The binder covers a mostly helical surface of DVU_1981, a nucleotide-binding protein from Nitratidesulfovibrio vulgaris. One stretch offers a tyrosine flanked by an arginine and an aspartate, while a neighbouring helix mixes nonpolar and charged side chains.

Target sequence: MPSFDVVNKIELQELDNAVNNVKKEIETRYDFRNTTTEIDLHKGDLRITVVAADEMKMRALEEMLHAHCVRRKIDPRCLEFKEIEATSRGAVKREVQVKEGIAKDVAQKIVKAIKDSKLKVQGAIQDQQVRVTGKKIDDLQDVIALLREGDFGIPLQFVNMKN

Starting binder: MKELEKEFAKALMSEMFKIKKEIAEKLPEKYRERFRLFWHDVIQPFGDALMERFAEFLKEIEKEQ

A model of the two together, with the target as the first chain:
């Protein structure tokens, strides 16, 4: 029976490349000369740790990260910026949680949108993804178009199309 | 003269950020991402150039003293 999966996957190598591009831009930026700046991707935890000399430089780093992610086709909505924290050394620190997968509440919204469409398909929540099954490939393509136009607060990819 | 260089850079970057924010709020939402990228790619490098040029000016007058 034809099917595909709705997923939210982060390309970790591309994210690492984006972070490295931020590091390179820091080296050329006049306003970052002779200041303590850190930006580190922790791949195991899907976290980015950012340390800047002050809040203004933190904002600049966030803009750099945003731009380099967009250029590498990483949807910046996957970046959850935690609250700015002062450090004991007078700098500021911010953690960025990188969100991957589809949380249960978002998955339920996706399944509801599919059901409300009246298309002859079924959506099933499987772990952190949604499997869509139907008799006709054309119906599955219509679901993809529907979900691309929807707003679920996270990026979605449509993979594993099977006949 | 290092103090003036830092003061100029701080003031310039603060004003540039305020201007960016004010313009973004007046733009239709569908253009804000495009504006944000335009600012990063086009406007920010001019700000860096201004800071560099001012530093060069301060260096020149220091040599005269």

The binder meets this surface with two helices. All structures and binding effects here are computed predictions, not experimental measurements. Each round mutates the template, meaning the best binder so far.

## Round 1: Gln44→Tyr

Gln44, in the binder's second helix, rests against target Arg29. Think of Gln44→Tyr as roughly neutral for predicted binding; the template stays. The tyrosine only grazes target Arg29 and Glu63. Binder Phe17 gains packing, but Glu33 loses target His66 and Arg36 loses its salt bridge to target Glu63, so the changes may cancel.

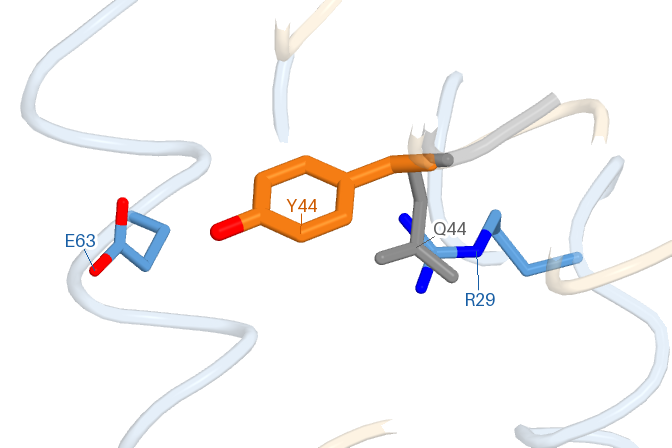
Gln44→Tyr, with the old side chain gray, the new one orange, and target Arg29 and Glu63 blue. The close-ups each come from a single predicted structure, whose polar contacts are dashed; the text follows the consensus of the predictions, so the two can differ.

## Round 2: Glu5→Tyr, Asp48→Trp

First-helix Glu5 hydrogen-bonds to target Tyr30, while second-helix Asp48 lies against target Arg29 and Tyr30, near the like-charged Asp31. On a quick pass, the pair seems to hurt predicted binding badly and is dropped. The binder cannot be placed reliably, so contacts cannot show which mutation is responsible.

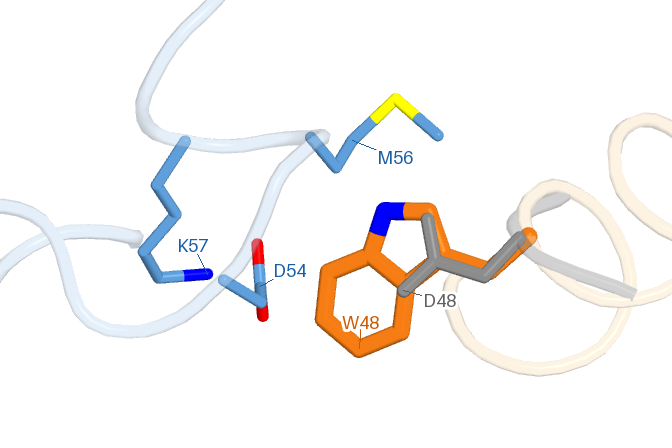
Asp48→Trp with target Asp54, Met56 and Lys57, the old binder overlaid on the new pose.

## Round 3: Glu52→Lys

Glu52, in the second helix, leans on target Tyr30. Against the target, Glu52→Lys makes for a better predicted binder, which becomes the template. Lysine touches the same ring, so packing does not explain the gain. A positive charge may be more comfortable near target Asp31 and the binder's own Asp48.

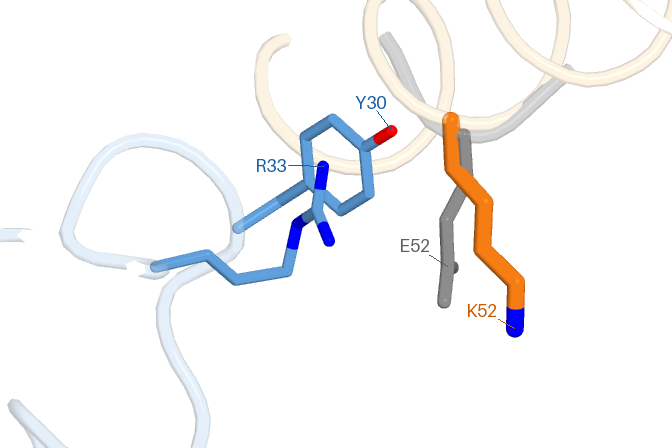
Glu52→Lys with target Tyr30 and Arg33.

## Round 4: Met13→Tyr

First-helix Met13 sits against target Met56. With Met13→Tyr, the modelled interface is likely worse than the template's, and the mutation is discarded. Tyrosine contacts target Tyr30 and Asp31 instead. Despite added packing elsewhere, binder Arg36 and Asp48 lose their respective hydrogen bonds to target His66 and the Tyr30 backbone, suggesting that the ring unsettles the second helix.

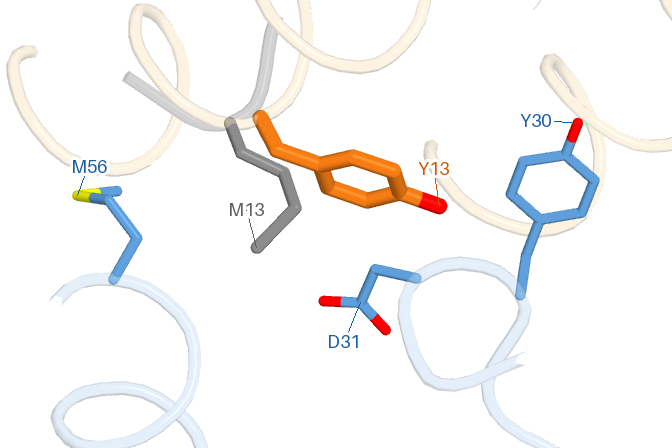
Met13→Tyr with target Tyr30, Asp31 and Met56.

## Round 5: His40→Lys, Met51→Ile, Lys52→Met

In the second helix, His40 hydrogen-bonds to target Glu25 and nestles against target Met64 and Ala67. Binder Met51 and Lys52 touch target Asp31 and Tyr30, respectively. Think of this trio as a large downgrade to predicted binding; none is kept. No dependable bound arrangement emerges. Losing histidine's combined polar and packing role is a plausible cause, though not an isolated one.

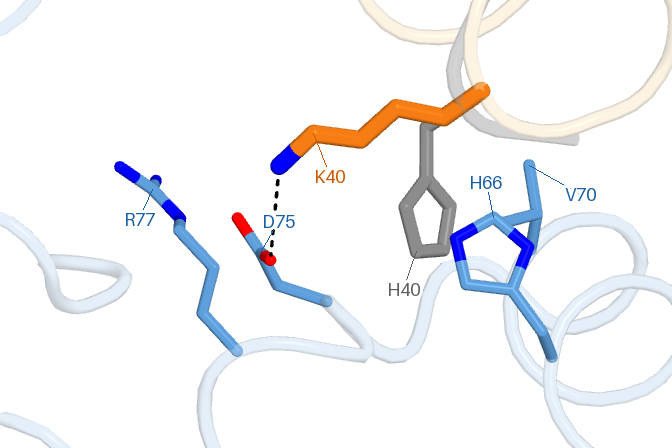
His40→Lys with target His66, Val70, Asp75 and Arg77, the old binder overlaid on the new pose.

## Round 6: Lys52→Met

Lys52, which lies against target Tyr30, now changes alone. At a glance, Lys52→Met seems to hurt predicted binding, so lysine stays. Methionine still reaches the ring, but binder Arg36, Leu37 and His40 each lose an interaction. Both side chains are long and flexible, which hints that lysine's charge contributes.

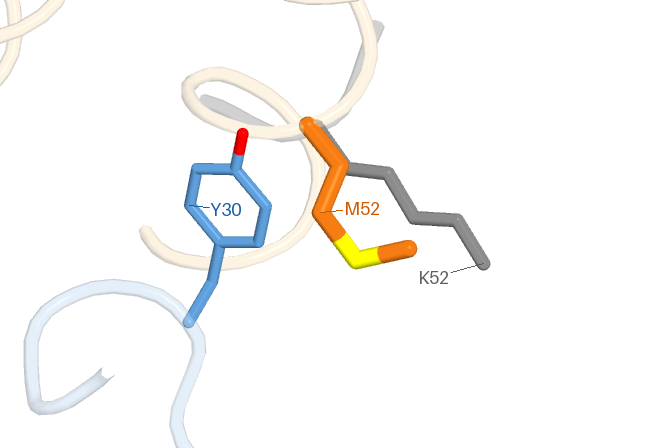
Lys52→Met with target Tyr30.

## Round 7: Glu5→Trp, Asp41→Tyr

Glu5 hydrogen-bonds to target Tyr30, and second-helix Asp41 forms a salt bridge with target Arg71. These mutations make for a far worse predicted binder and are set aside. The binder's position becomes uncertain. Tyrosine cannot replace aspartate's charge, which may matter, although the tryptophan could also be responsible.

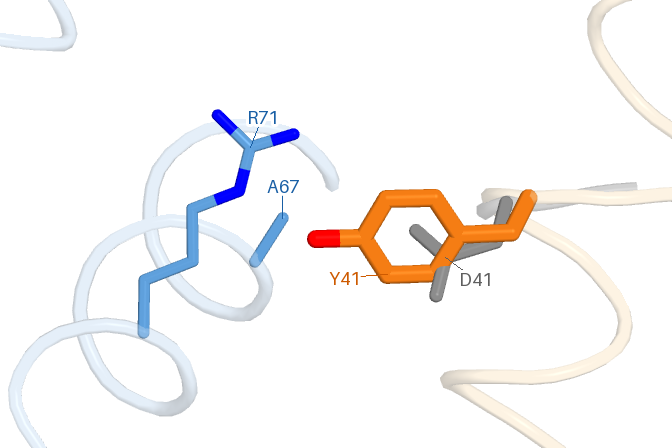
Asp41→Tyr with target Ala67 and Arg71, the old binder overlaid on the new pose.

## Round 8: Met13→Tyr, Met51→His, Lys52→Ile

The three old residues touch target Met56, Asp31 and Tyr30, respectively. The modelled interface is likely about equal to that of the template, which stays. Binder Tyr13 contacts target Asp31 and Met56, His51 contacts target Tyr30 and Asp31, and Ile52 holds on to target Tyr30. Introducing Tyr13 and replacing Lys52 were each unfavorable alone, so their effects appear to depend on the accompanying side chains.

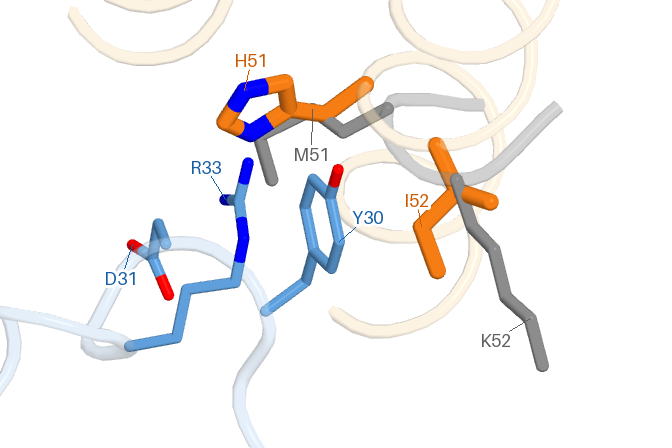
Met51→His and Lys52→Ile with target Tyr30, Asp31 and Arg33.

## Round 9: Met13→Arg, Asp48→Phe

Met13 touches target Met56. Binder Asp48 lies against target Arg29 and Tyr30, hydrogen-bonding to the latter's backbone. On a quick reading, the pair seems to hurt predicted binding severely and is dropped. There is no trustworthy placement to inspect. Both variants with an aromatic at position 48 fare poorly, perhaps because the site suits a small polar group, but each carries another mutation.

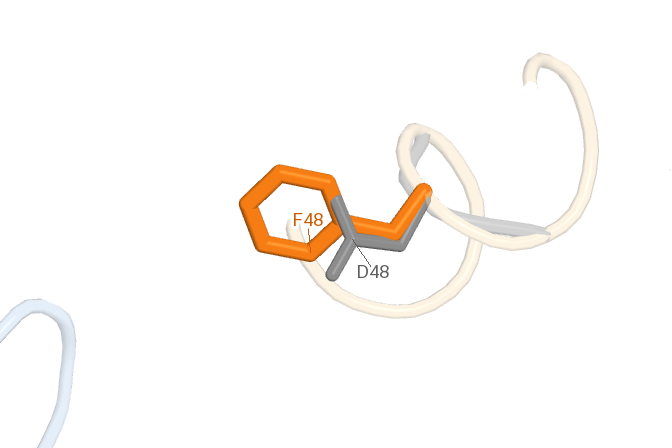
Asp48→Phe, the old binder overlaid on the new pose, with no target residue drawn.

## Round 10: Glu5→Tyr, Ser14→Glu

In the first helix, Glu5 hydrogen-bonds to target Tyr30 and Ser14 just brushes target Met56. Together, the mutations make for a far better predicted binder, and both enter the template.

Binder Tyr5 meets target Arg33, and Glu14 rests on target Met56. Target Tyr30 trades packing with binder Asp48 and Lys52 for Ala9 and Leu12, and gains a hydrogen bond to the binder's Met13 backbone. Closer engagement of the first helix may explain the gain, though neither mutation can be credited alone. Tyr5 also appeared in round 2, casting more suspicion on Trp48 there.

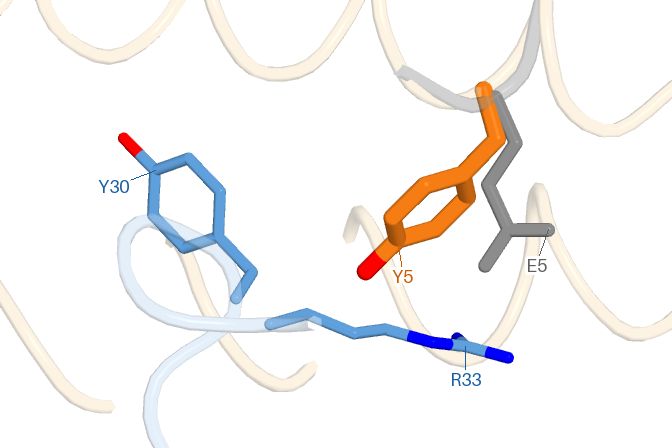
Glu5→Tyr with target Tyr30 and Arg33, the old binder overlaid on the new pose.

## Round 11: Ala9→Met, Trp39→Phe, Gln44→Leu

Ala9 touches target Tyr30, second-helix Trp39 has no consistent target partner, and Gln44 touches target Arg29. Think of this set as an upgrade to predicted binding; all three carry forward.

Binder Phe39 and Leu44 both settle against target Glu63, while Met9 only skims the surface. Binder Tyr5 leaves target Arg33 to lie on Tyr30 and hydrogen-bond to Asp31. Nonpolar packing along the glutamate's carbon chain may help, as may the repositioned tyrosine, but the contributions cannot be separated.

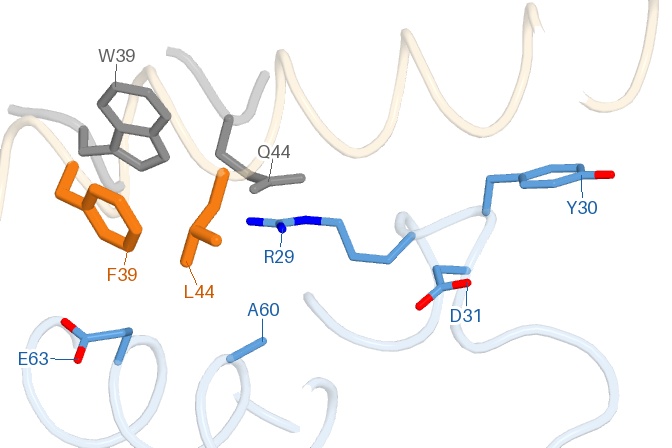
Gln44→Leu and Trp39→Phe with target Arg29, Tyr30, Asp31, Ala60 and Glu63.

## Round 12: Glu33→Trp

Second-helix Glu33 touches and hydrogen-bonds to target His66. With Glu33→Trp, the computed interface is likely on a par with the template's, so glutamate stays. Tryptophan spreads over target His66, Val70 and Pro76, but the hydrogen bond disappears and binder Leu37 loses target Val70, plausibly an even trade.

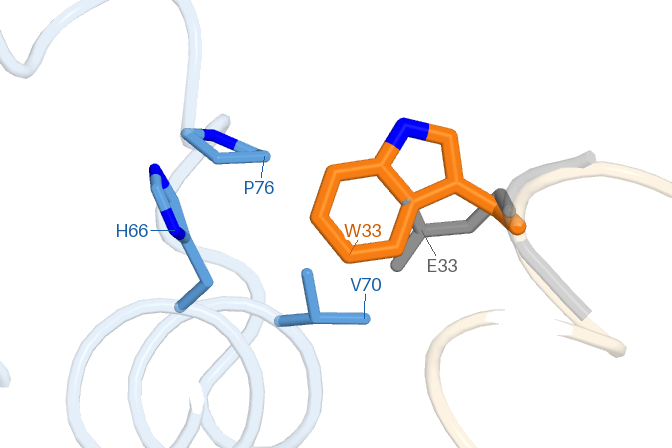
Glu33→Trp with target His66, Val70 and Pro76.

## Round 13: Met13→Ile, Glu14→Leu, Met51→Lys

Met13 and Glu14 both lean on target Met56, and Met51 on target Asp31. In brief, the trio seems to hurt predicted binding greatly and is not kept. The modelled complex is too uncertain to explain why, although branched side chains might fit poorly around target Met56.

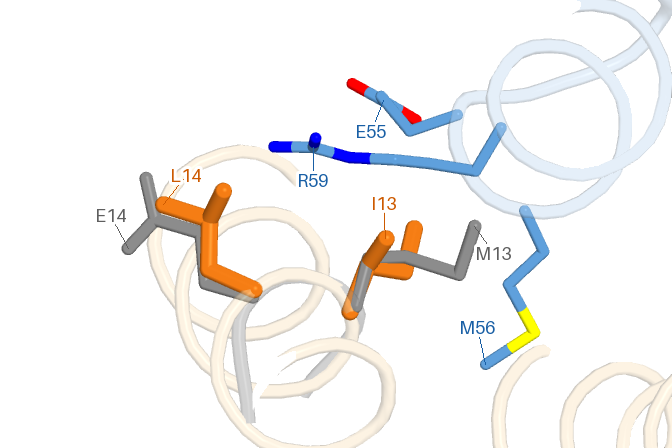
Met13→Ile and Glu14→Leu with target Glu55, Met56 and Arg59, the old binder overlaid on the new pose.

## Round 14: Phe17→Met

First-helix Phe17 lies across target Arg59 and Glu63. Phe17→Met makes for an essentially unchanged predicted binder, and the template stands. Methionine keeps only target Arg59, while other contacts are both gained and lost. A flexible nonpolar chain can apparently stand in for the ring.

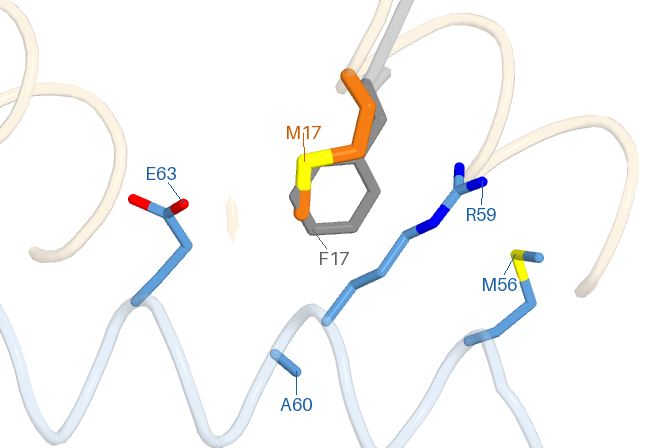
Phe17→Met with target Met56, Arg59, Ala60 and Glu63.

## The resulting design

The best design comes from round 11 and is predicted to bind far better than the start. It carries Glu5→Tyr, Ala9→Met, Ser14→Glu, Trp39→Phe, Gln44→Leu and Glu52→Lys.

Final binder: MKELYKEFMKALMEEMFKIKKEIAEKLPEKYRERFRLFFHDVILPFGDALMKRFAEFLKEIEKEQ

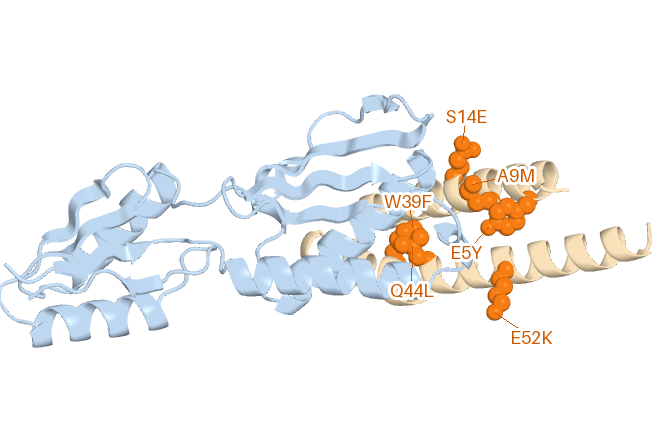
The final complex, with the target pale blue, the binder pale orange, and side chains that differ from the start as orange spheres.

## What this target wants

Around target Tyr30 and Asp31, the predictions favor a binder tyrosine at position 5 that both packs and hydrogen-bonds, an aspartate at 48 that reaches the backbone, and lysine over glutamate or methionine at 52. At target Met56, they favor the unbranched reach of binder Met13 and Glu14. Target Glu63 is best served by salt bridges from binder Lys20 and Arg36, with nonpolar packing from positions 17, 39 and 44.

The favored design also keeps binder His40 against target Glu25, Asp41 paired with target Arg71, and Leu37 on target Ala67 and Val70. Binder position 17 tolerates methionine, and 33 tolerates tryptophan.

The predictions discourage Met13→Tyr alone, along with combinations that put an aromatic at 48, replace His40 or Asp41, or place branched nonpolar residues at 13 and 14. Those combination warnings, like every retained mutation except Glu52→Lys, rest on grouped changes, so the role of each individual residue remains an inference.